User: A methionine in one loop of the target, an ABM domain-containing protein from Paracoccaceae, meets the second helix of a 79-residue minibinder.

The target sequence is MTITQKAKTLAAATALALTGAAATAGSTEIDLTYVWTAKPGMEQQLIATYDQVGGVLEANEPGLLVYEIAVSETGHQLVIREVFEDGQALGYHLSETAAKFFPQISQIATPGPFIFRGDVPEELKQAAYAMDMGAIFTGDWDGFSR

The starting binder is KKKLSFEEFIDLLKDFKEILQELASKGLSPADIQFLKMIALGKFYVLYKSGVSKEDIKEYFKKFLKKFLKAFKEFKDEQ

Backbone model:
Amino acid sequence: MTITQKAKTLAAATALALTGAAATAGSTEIDLTYVWTAKPGMEQQLIATYDQVGGVLEANEPGLLVYEIAVSETGHQLVIREVFEDGQALGYHLSETAAKFFPQISQIATPGPFIFRGDVPEELKQAAYAMDMGAIFTGDWDGFSR
Amino acid sequence: KKKLSFEEFIDLLKDFKEILQELASKGLSPADIQFLKMIALGKFYVLYKSGVSKEDIKEYFKKFLKKFLKAFKEFKDEQ
């Protein structure tokens, strides 16, 4: 291989790696933000339930990369952020952990909204649409960060 | 054994949604319906992605539906 051929090969490999990295950067992660509105008097029970949820998530869901919760300034909403490594991790969460705790939570809070950022698997999105789930799928967000 | 197609999977979910809509008219709250939709979505999506046959997922669906209808009857009897 000549020096010119090595340079062309390196440039092609670099361009492919940069294109691949840009194409795959954050592309599998799914960022879900959702809200529970606590029924009157149930605010502390909702928080306590989600502390318990957090323990189960940490023990059982290595594909959940981020779990954060915050109480609104009025105290009546719990806002949850969950970042999944991919759609398989999201599917597991929905089928196992969410199913386990949702009966308790539905007695003390009302749901919504559920906002998905990122590349949710198309088949999962279409399944959610077919069920009329009311989830908001945004894809990538436009903007900047400093 | 033939793998369940995506179109067949969607048809099963739509059938389940119609059952939930009938049950909503009979006393399930909007929150209960949303909960059941989420469980069904998660359970059936994971099963679908695992590559089960059409026959196997239909059998699972029938068992799931029987459990669901039994639980609904017990819930209604408590009202």

How do changes to the binder affect this interface?

Reply: That methionine is target M133. Every structure and binding effect here is a computed estimate, untested by experiment. Each trial is compared with the current lead, initially the starting binder.

User: The first trial makes F9L and K37Y. F9 rests on target A127, and K37 hydrogen-bonds to the backbone of target M131 and D132. Is predicted binding more or less avid?

Reply: Far less avid. L9 has no steady contact, and Y37 touches target M131 and M133 without those hydrogen bonds. Either loss could be responsible.

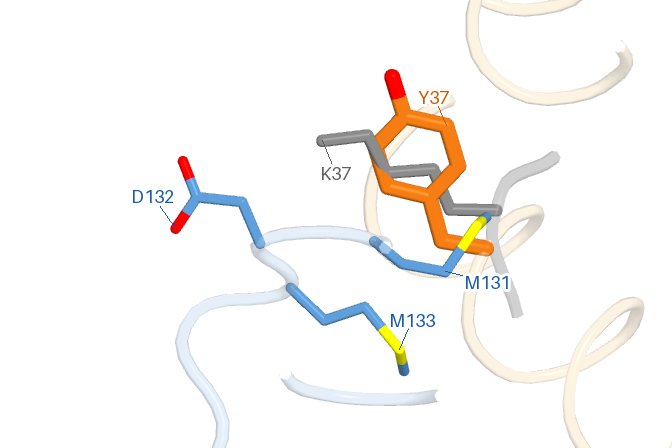
K37Y beside target M131, D132 and M133, with the old side chain gray, the new one orange and target residues blue. The close-ups each come from a single predicted structure, whose polar contacts are dashed; the text follows the consensus of the predictions, so the two can differ.

User: Do L13I and D32Q cost any predicted binding? L13 lies against target A127 and M131, while D32 grazes target S106.

Reply: No, predicted binding improves, and both changes enter the current lead. I13 adds target A130, and Q32 brushes target F102 and S106. Closer hydrophobic packing or removing the charge might help, but the trial cannot separate them.

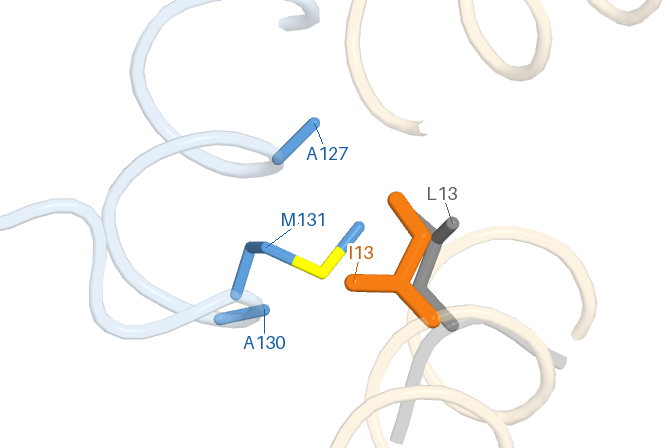
L13I with target A127, A130 and M131.

User: K63, in binder helix 3, has no steady target contact. Does K63E bind more tightly in the model?

Reply: No, about as tightly, so the current lead stays. E63 also sits away from the target, which probably makes the charge reversal harmless.

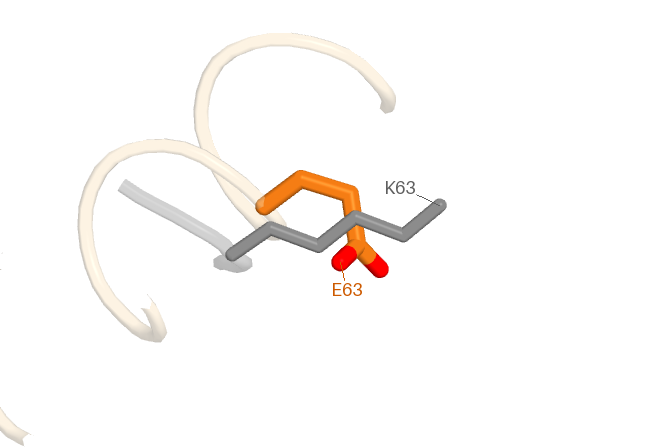
K63E, with no target residue close enough to draw.

User: Imagine L36Q with I39V. L36 touches target F102, and I39 touches target A98, A99 and F102. How would affinity compare?

Reply: Predicted affinity is comparable, and neither is kept. Q36 loses contact and V39 retains only target A99. A new hydrogen bond from binder K43 to the target S95 backbone may compensate.

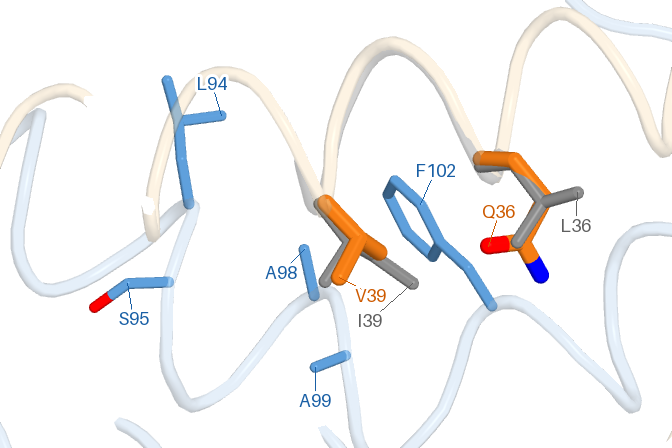
I39V and L36Q near target A98, A99 and F102.

User: What do I10L and I39P do to affinity? I10 meets target Q126 and A130, and I39 covers target A98, A99 and F102.

Reply: They leave predicted affinity about level and are not adopted. L10 keeps only target Q126. Proline usually strains a helix, but P39 preserves isoleucine's contacts, perhaps explaining the tolerance.

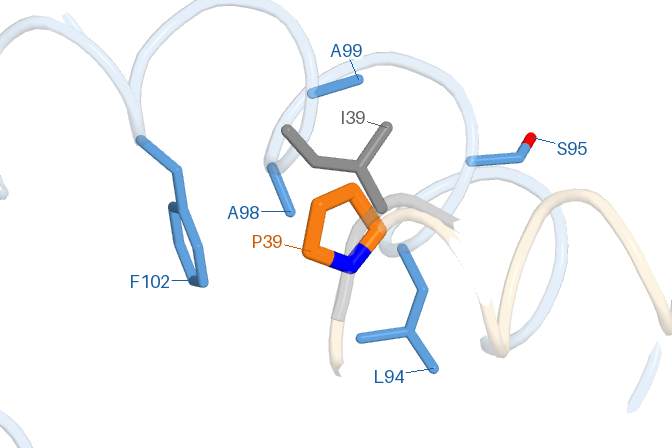
I39P with target A98, A99 and F102.

User: I39M alters that same contact, while Y45K replaces a ring lying against target E123 and L124. Is the pair more or less avid?

Reply: Far less avid by prediction. The model cannot place this binder reliably, so its contacts are unknown. Methionine might fit poorly, or lysine might sacrifice useful aromatic packing.

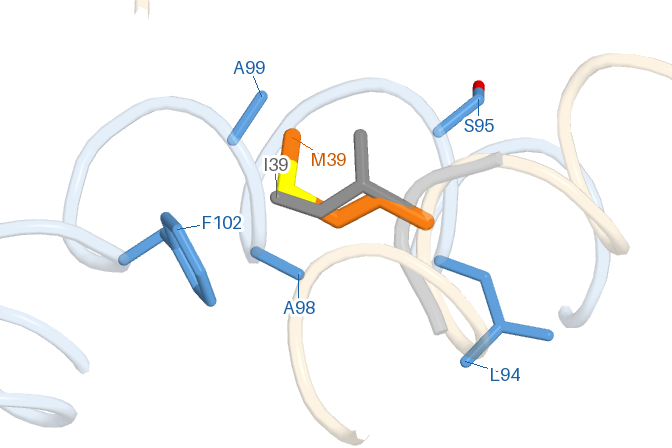
I39M, laid onto the earlier design's pose, near target A98, A99 and F102.

User: Q34 touches target P111 and hydrogen-bonds to the target M133 backbone. Does Q34N cost anything?

Reply: No, it gains predicted binding and joins the current lead. N34 rests against target M133 without that bond, while binder A31 reaches target P111 and binder Q32 bonds to the target S106 backbone. The shorter amide may let this end of the helix settle better.

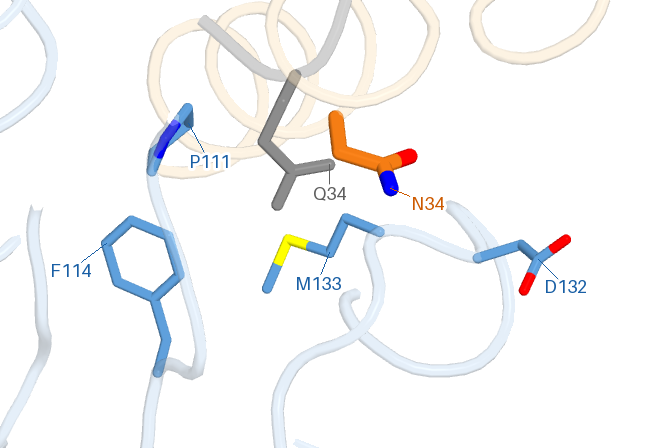
Q34N among target P111, F114, D132 and M133.

User: L36 contacts target F102, and L41 nestles among target L124, A127, A128 and M133. Do L36H and L41V make binding tighter?

Reply: No, it is predicted to be less tight. H36 still meets target F102, while V41 trades target L124 for M131. Valine may be too short, though the more polar histidine could also matter.

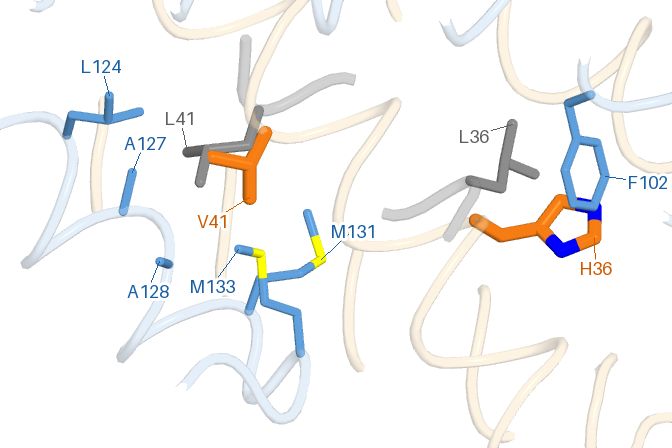
L41V and L36H with target F102, L124, A127, A128 and M131.

User: Suppose we make K17Y and K76Q. K17 touches target M131, and K76 has no steady partner. How does affinity compare?

Reply: Predicted affinity is much lower. Y17 touches target M131 and D132, and Q76 still has no partner. Binder I10 loses target A127 and A130, so the ring may displace helix 1, although K76Q cannot be excluded.

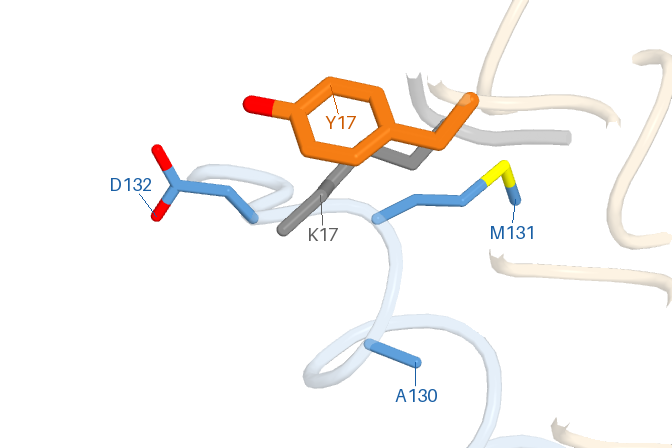
K17Y beside target A130, M131 and D132.

User: M38 sits among target L94, F114 and M133. What does M38L do?

Reply: It leaves predicted affinity roughly unchanged, and methionine stays. L38 reaches the same residues, suggesting that either side chain suits this hydrophobic pocket.

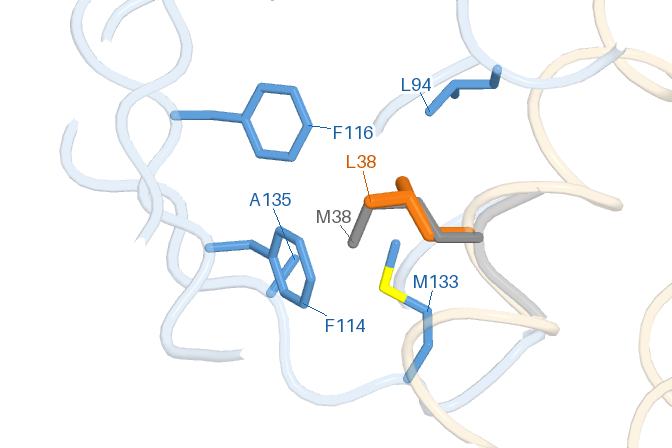
M38L with target L94, F114 and M133.

User: M38I changes that pocket residue, and A31F enlarges an alanine touching target P111. Is binding more or less avid?

Reply: Much less avid, the model estimates. Both keep their partners, but binder Q32 loses target S106 and binder F35 loses target P111. The bulky ring or isoleucine's branching near the backbone could be shifting the helix.

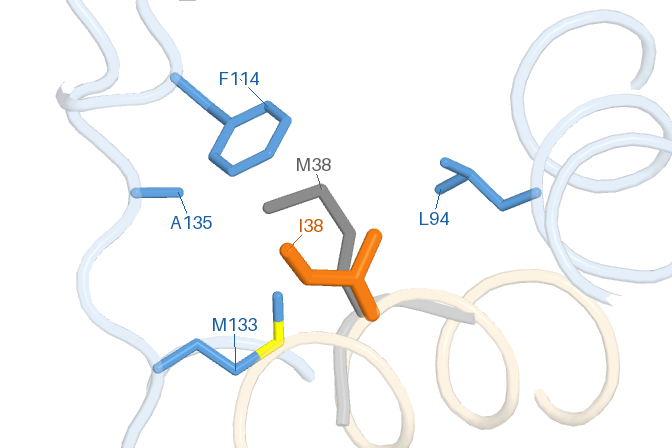
M38I with target L94, F114 and M133.

User: In binder helix 3, Y60 has no steady target contact and F72 skims target Q107. Do Y60K and F72Y cost binding?

Reply: No, predicted binding rises, and both pass into the current lead. K60 makes no steady contact, and Y72 only brushes target S106 and Q107. These contacts do not explain the gain.

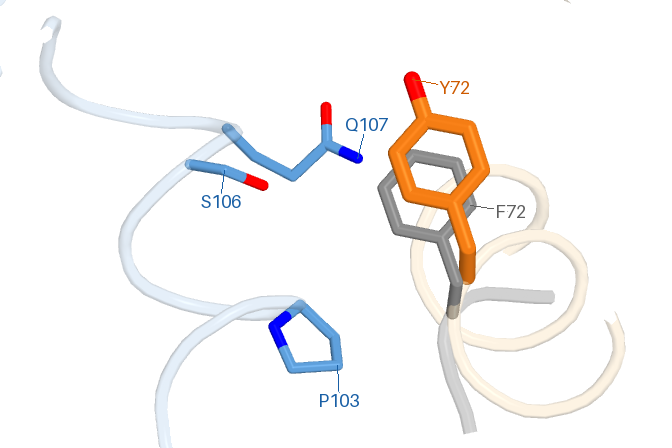
F72Y near target P103, S106 and Q107.

User: L20 grazes target M131, and K37 bonds to the target M131 and D132 backbone. Do L20S and K37N tighten binding?

Reply: No, modelled binding loosens. S20 loses contact, and N37 touches target M131 and M133 without the hydrogen bonds. Both replacements of K37 lose those bonds and fare worse, suggesting lysine's reach and amino group matter, though neither is tested alone.

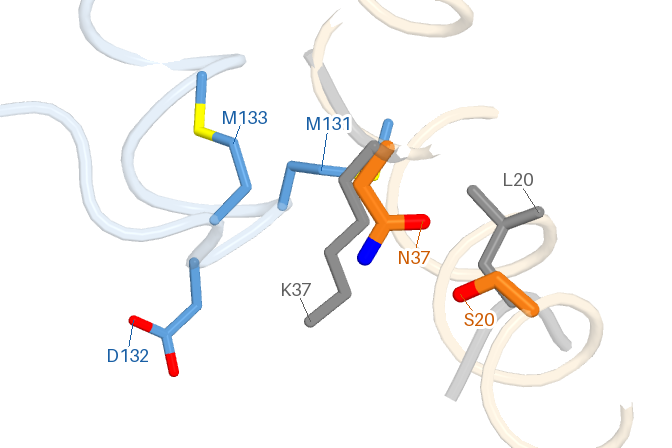
K37N and L20S near target M131, D132 and M133.

User: Picture L41M alone, where leucine now contacts target L124, A127 and A128. How would affinity compare?

Reply: It is predicted to be similar, so leucine remains. M41 keeps those partners and adds target M131 and M133. Leucine apparently fills the space well enough already.

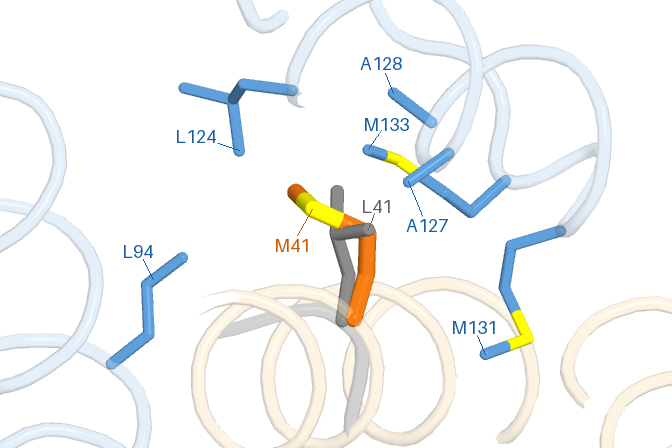
L41M among target L124, A127, A128, M131 and M133.

User: K17 rests on target M131, and V46 on target G91. What do K17R and V46L do to affinity?

Reply: Predicted affinity holds, and neither is carried forward. R17 adds a hydrogen bond to the target A130 backbone, and L46 extends to target Q88 and Y92. These conservative changes seem to fit, without any net benefit.

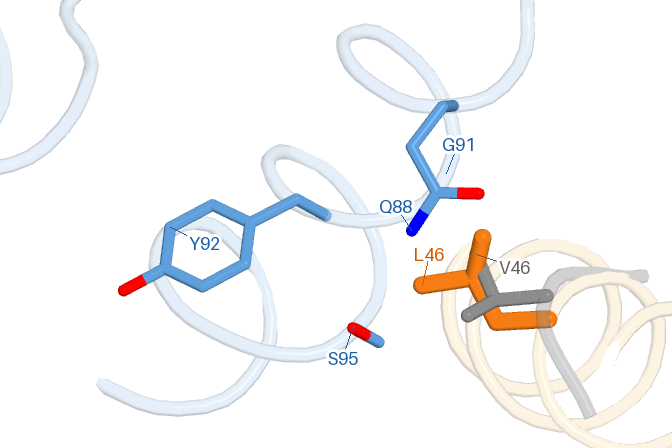
V46L with target Q88, G91 and Y92.

User: I39 still covers target A98, A99 and F102. Is I39V by itself more or less avid?

Reply: Less avid in the prediction. V39, a carbon shorter, no longer reaches target F102, a plausible cause. It was tolerated alongside L36Q in an earlier lead, so the cost seems to depend on context.

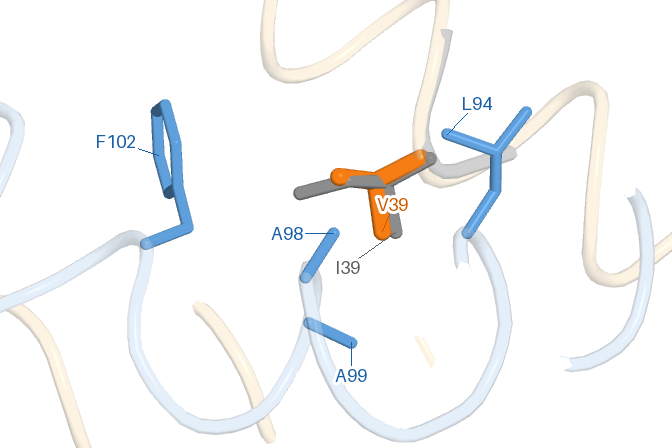
I39V with target A98, A99 and F102.

User: N34 touches target M133, and F75 lies across target P103, Q104 and Q107. Do N34W and F75W cost anything?

Reply: Yes, predicted binding falls. W34 spreads over target W36, P111, F114 and M133, but W75 keeps only target Q107, and binder Q32 loses target S106. Either large ring may disturb its neighbours' fit.

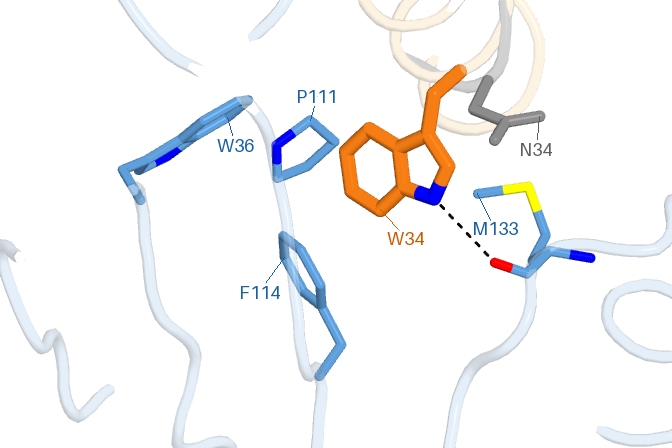
N34W, with the old binder laid onto the new pose, near target W36, P111, F114 and M133.

User: Q21 lightly touches target D132, and A71 lightly touches target P103. Do Q21E and A71G give tighter binding?

Reply: No, predicted binding is about as tight, and the current lead stands. E21 puts a negative charge near target D132, and G71 loses contact. Both positions are probably too peripheral to matter much.

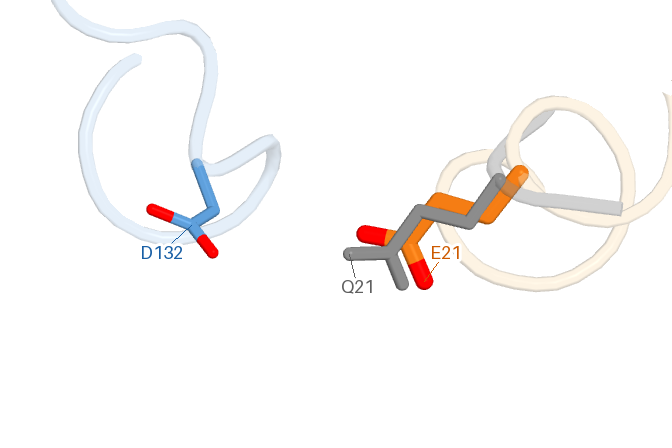
Q21E near target D132.

User: Which design is best overall?

Reply: The one carrying L13I, D32Q, Q34N, Y60K and F72Y. It is predicted to bind far better than the start, with a confidently modelled interface.

Its sequence is KKKLSFEEFIDLIKDFKEILQELASKGLSPAQINFLKMIALGKFYVLYKSGVSKEDIKEKFKKFLKKFLKAYKEFKDEQ

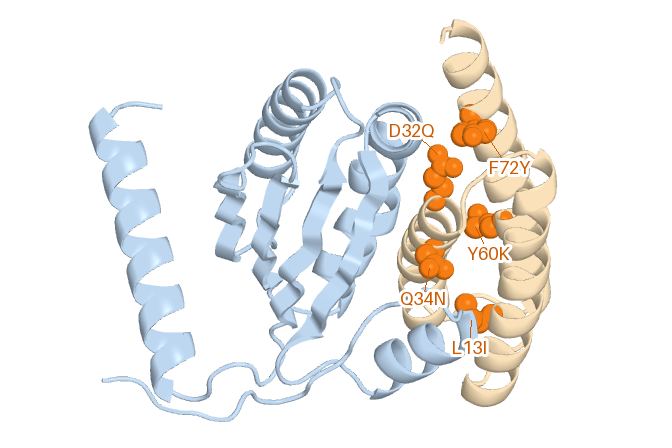
The final complex, with the target pale blue, the binder pale orange and side chains that differ from the start as orange spheres.

User: What does this target want from a binder?

Reply: The predictions favor a hydrophobic face on binder helix 2: F35 and I39 against target F102, methionine or leucine at 38 among target L94, F114 and M133, and leucine or methionine at 41 reaching target L124. Binder F9, I10 and I13 cover the target helix around A127 and A130, while binder F75 lies over target P103.

Polar contacts border that core. Binder K37 bonds to the target M131 and D132 backbone, binder Q32 to the target S106 backbone, and binder Y48 and K49 to target E123, beside binder Y45. Binder position 34 favors a short amide, and 17 accepts lysine or arginine.

The predictions argue against shortening I39 to valine in this design. With less certainty, because the changes come in pairs, they discourage replacing K37 or Y45, placing valine at 41 or isoleucine at 38, and adding large rings at binder positions 17, 31 or 34.